# Mutating a nanobody against the chaperone NapD

Target, NapD from the Terrabacteria group: MVISSLVVETMPDRTDDVARELALREGVEVHETNGHKIVVTIEADTVDDSHDIASGFIGIEGVTGINLVYANFEDDPTLAEAGTR

Starting nanobody, numbered sequentially along its chain: QVQLVESGGGLVQAGGSLRLSCAASRYTFSTYLMAWFRRAPGKEREFVAAISWSGGSTYYADSVKGRFTISRDHAKNTVSLQMNSLRPEDTAVYYCAISNLNFFTSRERYYHYWGQGTRVTVSA

Here is the predicted structure of the unmutated complex.
Amino acid sequence: MVISSLVVETMPDRTDDVARELALREGVEVHETNGHKIVVTIEADTVDDSHDIASGFIGIEGVTGINLVYANFEDDPTLAEAGTR
Amino acid sequence: QVQLVESGGGLVQAGGSLRLSCAASRYTFSTYLMAWFRRAPGKEREFVAAISWSGGSTYYADSVKGRFTISRDHAKNTVSLQMNSLRPEDTAVYYCAISNLNFFTSRERYYHYWGQGTRVTVSA
Repeated sequence: MVISSLVVETMPDRTDDVARELALREGVEVHETNGHKIVVTIEADTVDDSHDIASGFIGIEGVTGINLVYANFEDDPTLAEAGTR
Repeated sequence: QVQLVESGGGLVQAGGSLRLSCAASRYTFSTYLMAWFRRAPGKEREFVAAISWSGGSTYYADSVKGRFTISRDHAKNTVSLQMNSLRPEDTAVYYCAISNLNFFTSRERYYHYWGQGTRVTVSA
């Protein structure tokens, strides 16, 4: 399981609508809206699943940026067990 | 429509250098990732290097790390790839790409806009 924190940027007149649309997406929680920026988390099984969910945000009218802020990659079951140690 | 145009490809001898450039036009996102991929004859397209547009963070495939340098020019809306110590196995068509997601990925499926490519040939 991978938990990613993102900042979604929007056009000024679209922030509330974008936040509502994001909140309807499976695995997505909207935590805070500040100006034209929306803080969300994505909970997914893998990094690739997280990327697929985030890619779906591209089609939401008024989105102008999708920025990764933080992610816990250690819980991705598809990553090599040897890791980087 | 977003257009990416590569330039700077050509023929060079092993040990030589080339600098590729990619110009983007009509692109509207304020934060994004720009990257270079390459396709060698008979092979799948592979990741080479990427740069985050706003933060400037850079990422490299292991095969080119220390030899290639990716950079950007905000004023010209271009990205460049300086290729030093070239080897015959660097021979490929090099493609510029943009991901609307401002976080690193080496997976070509997450890049949304692509150039037509510029050919690089490195002779022994």

All structures and binding effects described here are computed predictions, not measurements.

## The CDR3 loop

After N to A at position 100 and Y to F at position 110, does the binder attach better? Yes, it is predicted to attach far better, and this candidate becomes the parent sequence. The starting design has no reliable pose, whereas A100 now rests against target I58, and F110 against target D48 and H51. Shedding polar groups may help the loop settle on this helical surface, though neither mutation can be credited alone.

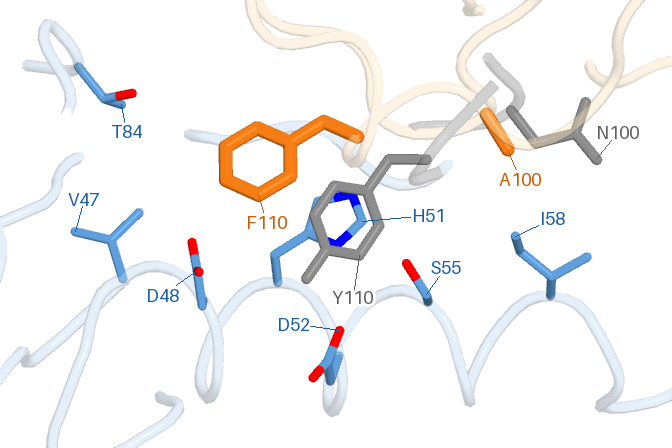
Y to F at position 110 and N to A at position 100, with old side chains gray, new ones orange, and target residues, including D48, H51 and I58, blue. Throughout, dashed lines are the polar contacts of just the one model drawn; the text goes by what most predictions agree on, which may be fewer bonds.

What do N to L at position 102 and R to Y at position 107 do to affinity? They sharply lower predicted affinity. In the parent sequence, N102 hydrogen-bonds to target N67 and the backbone of I66, while R107 forms a salt bridge with target D48. The candidate has no dependable pose, perhaps because leucine's side chain cannot hydrogen-bond and tyrosine lacks a positive charge.

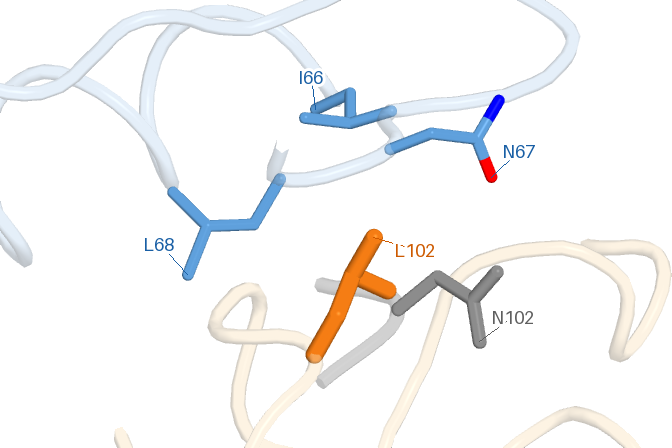
N to L at position 102, beside target I66, N67 and L68.

Are F to H at position 110 and Y to F at position 113 deleterious? Yes, predicted binding weakens. H110 keeps target H51 but trades D48 for S55 and a hydrogen bond to D52, while F113 packs against target I58, which Y113 only grazes. Other contacts appear too, so the interactions do not readily explain the decline.

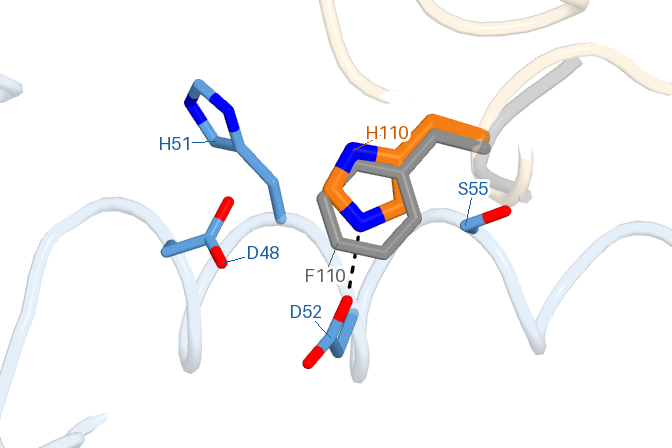
F to H at position 110 near target D48, H51, D52 and S55, with the old binder overlaid on the new pose.

Is R to H at position 109, with Y to I at position 113, an upgrade? No, it is a large predicted downgrade, without a trustworthy pose. R109 forms salt bridges with target D48 and D52, which a shorter, mostly neutral histidine is unlikely to sustain. Y113 only brushes target I58, but its replacement may also contribute.

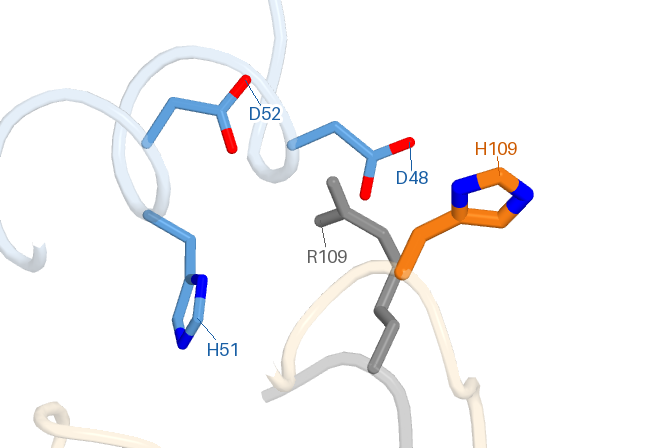
R to H at position 109, beside target D48, H51 and D52.

How does a candidate with F to I at position 110 compare with the parent sequence? It falls far short in predicted affinity. I110 lies against target H51, D52 and S55 instead of D48 and H51, and new contacts from binder R107 do not compensate. This isolated mutation suggests that a flat ring suits the helix better than a branched side chain.

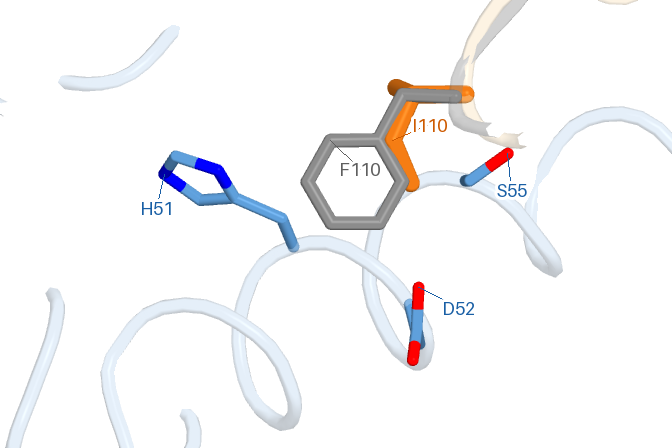
F to I at position 110 near target H51, D52 and S55, with the old binder overlaid on the new pose.

## CDR1 alongside CDR3

True or false: F to T at position 29, with Y to F at position 113, would favor binding? False; the pair is predicted to disfavor it strongly, leaving no reliable pose. F29 spreads across target V63, T64, G65 and I66, a stretch that threonine is probably too small to cover. The mutation at 113, beside target I58, cannot be judged separately.

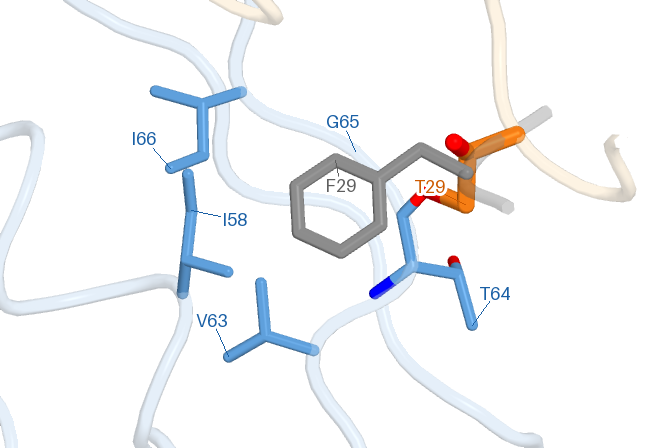
F to T at position 29, beside target I58 and V63 through I66.

After F to N at position 29 and L to N at position 101, does the binder attach better? No, it is expected to attach far less well, and no convincing pose emerges. In the parent sequence, F29 covers target V63 through I66, and L101 nestles against target H51, A54 and I66. Polar amides are probably poor substitutes on this largely hydrophobic patch.

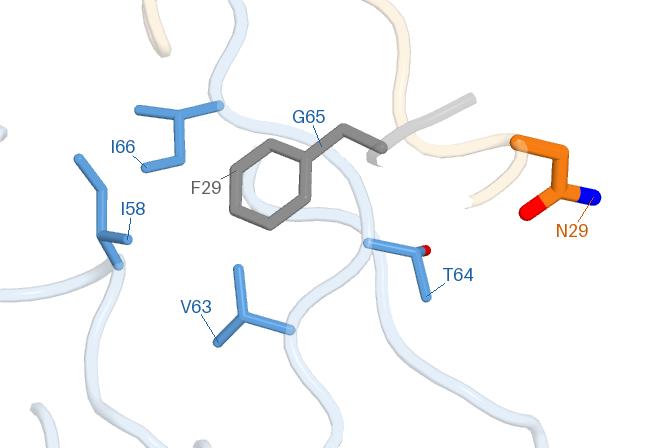
F to N at position 29 near target I58 and V63 through I66, with the candidate overlaid on the earlier pose.

What do S to T at position 30 and F to Y at position 103 do to affinity? They raise predicted affinity, and both join the parent sequence. T30 retains serine's hydrogen bonds to the backbone of target T64. Y103 keeps phenylalanine's contact with target L68 and also reaches H51 and F73. Broader packing may help, as may threonine's preference for extended backbones.

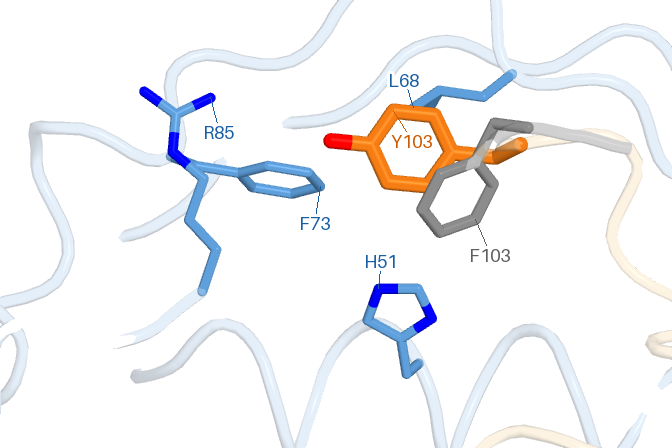
F to Y at position 103, beside target H51, L68, F73 and R85.

## Along the target helix

Is R to L at position 109 deleterious? Yes, modelled binding weakens. The salt bridges to target D48 and D52 give way to glancing contact with D48 and H51, and binder Y103 loses target H51. This acidic patch appears to prefer a positive partner to a hydrophobic one.

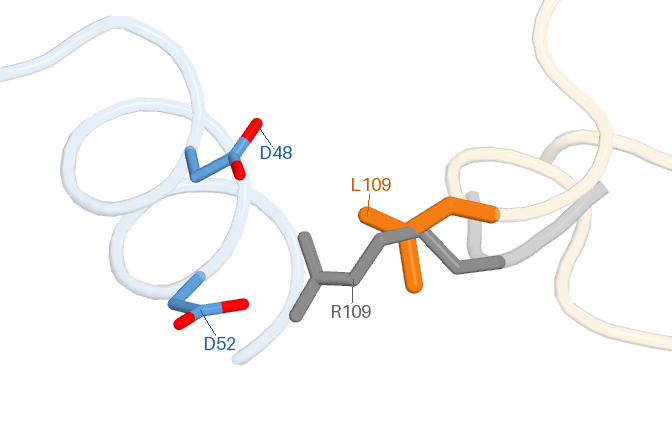
R to L at position 109, beside target D48 and D52.

Is L to F at position 101, with H to N at position 112, an upgrade? No, it is a steep predicted downgrade. F101 keeps target A54 and I66 but exchanges H51 for S55. H112 hydrogen-bonds to target S55 and packs against I58, whereas N112 only skims both. Extra bulk at 101, shorter reach at 112, or both may outweigh a new hydrogen bond from binder T31 to target E9.

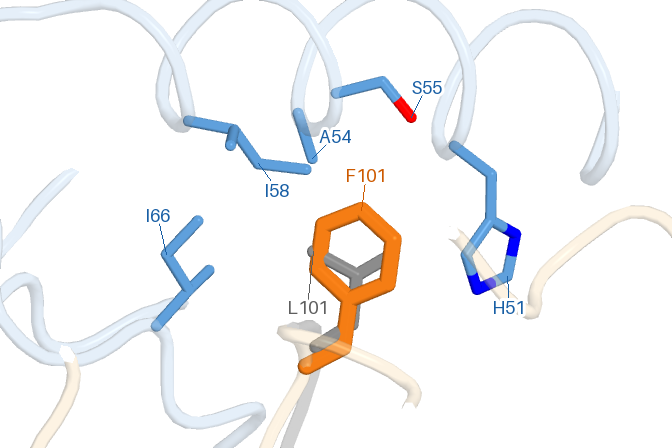
L to F at position 101, beside target H51, A54, S55, I58 and I66.

How does a candidate with S to H at position 99 compare with the parent sequence? It outperforms it in predicted affinity and takes its place. S99 has no steady target contact, and H99 only grazes target H51. Binder F110 gains a backbone hydrogen bond to that histidine, while Y103 loses target H51 and F73. The benefit may therefore be indirect, through the shape of the loop.

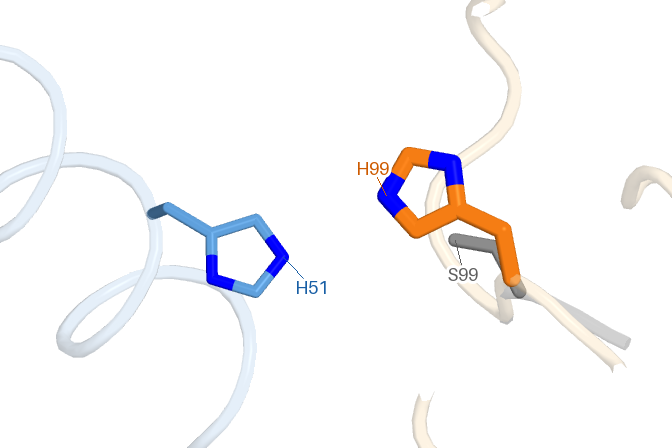
S to H at position 99, beside target H51.

True or false: F to S at position 29, with F to K at position 110, would favor binding? False; computed binding is much weaker, with no dependable pose. In the parent sequence, F29 now covers target I58 as well as V63 through I66, and F110 lies against target V47, D48 and H51. Neither small serine nor flexible, charged lysine is likely to replace that aromatic packing.

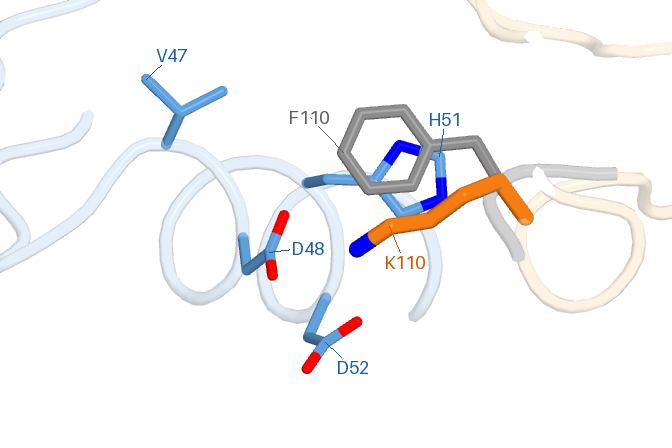
F to K at position 110, beside target V47, D48, H51 and D52.

After L to D at position 101 and R to S at position 109, does the binder attach better? No, it is predicted to attach far less well and cannot be placed reliably. Aspartate would put a charge where leucine meets target H51, A54 and I66, and serine cannot form arginine's salt bridges with target D48 and D52. Either change could be costly.

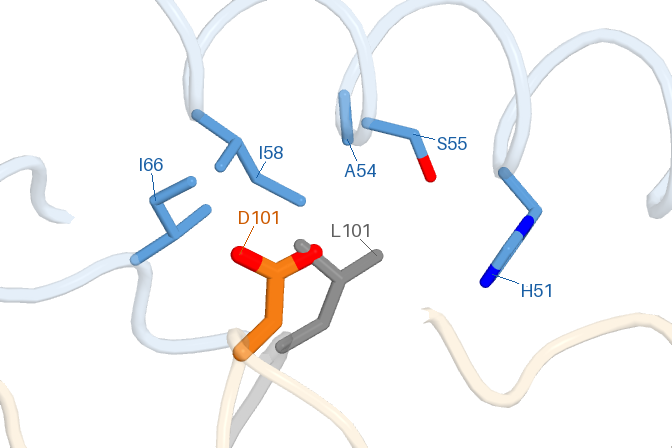
L to D at position 101 near target H51, A54 and I66, with the candidate overlaid on the earlier pose.

What do T to I at position 31 and F to L at position 110 do to affinity? They greatly lower predicted affinity. I31 gives up threonine's hydrogen bond to target N67 and scarcely reaches E9, while binder N102 stops packing against target N67. L110 holds target H51 but loses V47 and D48. Losses on both strand and helix plausibly contribute.

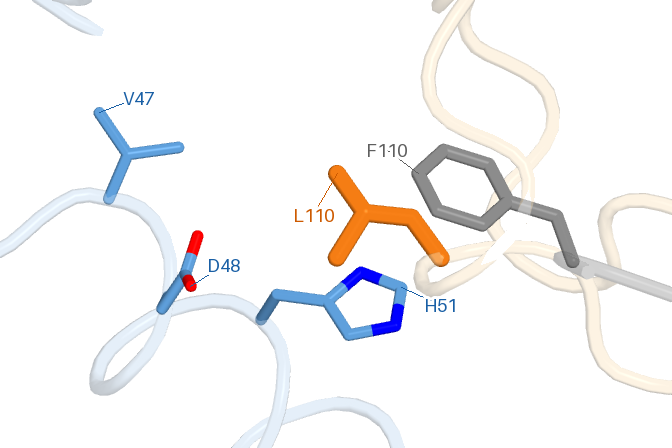
F to L at position 110, beside target V47, D48 and H51.

Is R to M at position 107 deleterious? No, it is predicted to be about neutral, and the parent sequence keeps arginine. M107 loses the salt bridge to target D48 and merely brushes target R85. Binder R109 also loses its packing against target D48 and its bridge to D52. Apparently, not every salt bridge here is essential.

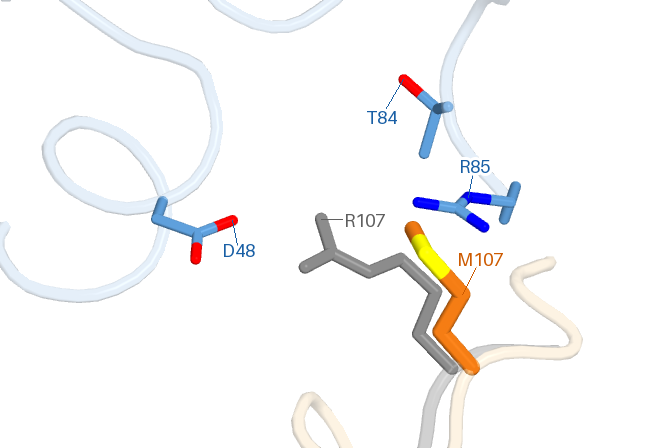
R to M at position 107, beside target D48, T84 and R85.

## Along the target strand

Is Y to L at position 103 an upgrade? No, it is a major predicted downgrade. Leucine still touches target L68, as tyrosine does, but binder F110 loses target V47. The ring may help support the loop, although these small contact changes hardly explain so large a drop.

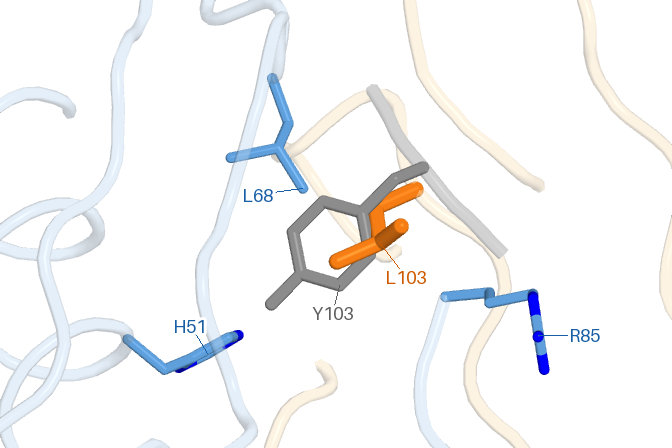
Y to L at position 103, beside target H51, L68 and R85.

How does a candidate with N to Y at position 102 and Y to Q at position 103 compare with the parent sequence? It falls short in predicted affinity. Y102 keeps the backbone pairing with target I66 and the packing against N67, but loses the hydrogen bond to N67. Q103 still meets target L68, and binder T31 gains a hydrogen bond to target E9. The missing bond at 102 or the missing ring at 103 may be responsible.

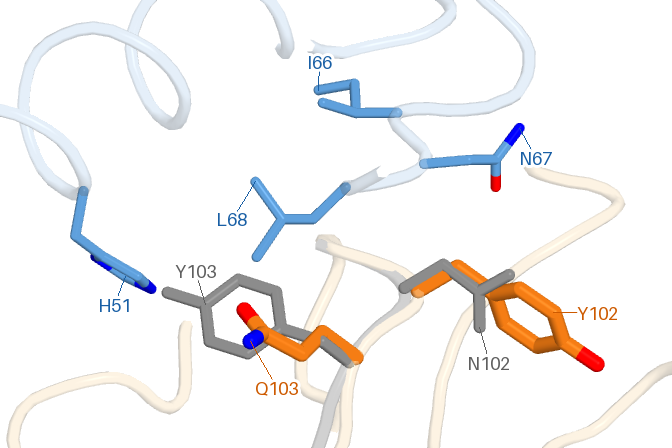
N to Y at position 102 and Y to Q at position 103, beside target H51, I66, N67 and L68.

## The whole interface

The best design carries T30, H99, A100, Y103 and F110, has a confidently modelled interface, and is predicted to bind far better than the starting nanobody.

Its sequence: QVQLVESGGGLVQAGGSLRLSCAASRYTFTTYLMAWFRRAPGKEREFVAAISWSGGSTYYADSVKGRFTISRDHAKNTVSLQMNSLRPEDTAVYYCAIHALNYFTSRERFYHYWGQGTRVTVSA

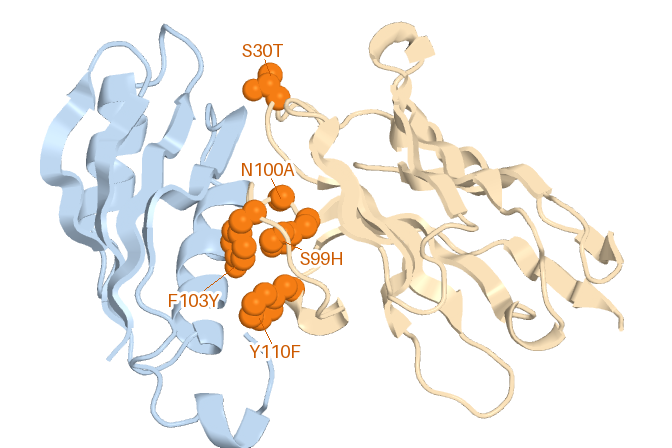
The final complex, with the target pale blue, the binder pale orange, and side chains that differ from the start as orange spheres.

The predictions favor a binder that spans NapD's helix and strand with well-fitted nonpolar side chains: F29 over target I58 and V63 through I66, a small A100 against target I58, L101 between target H51, A54 and I66, and F110 against target V47, D48 and H51. They also favor tyrosine at 103, beside target L68, and histidine over serine at 99.

Polar contacts frame this packing. Binder T30 and N102 pair with the backbones of target T64 and I66, binder T31 and N102 hydrogen-bond to target N67, and binder H112 to target S55. Arginine is preferred at 109, facing target D48 and D52, whereas 107 tolerates methionine.

The predictions argue against isoleucine at 110 and leucine at 103 or 109. On the less direct evidence of paired mutations, they also discourage polar or charged replacements at 29, 101 and 110.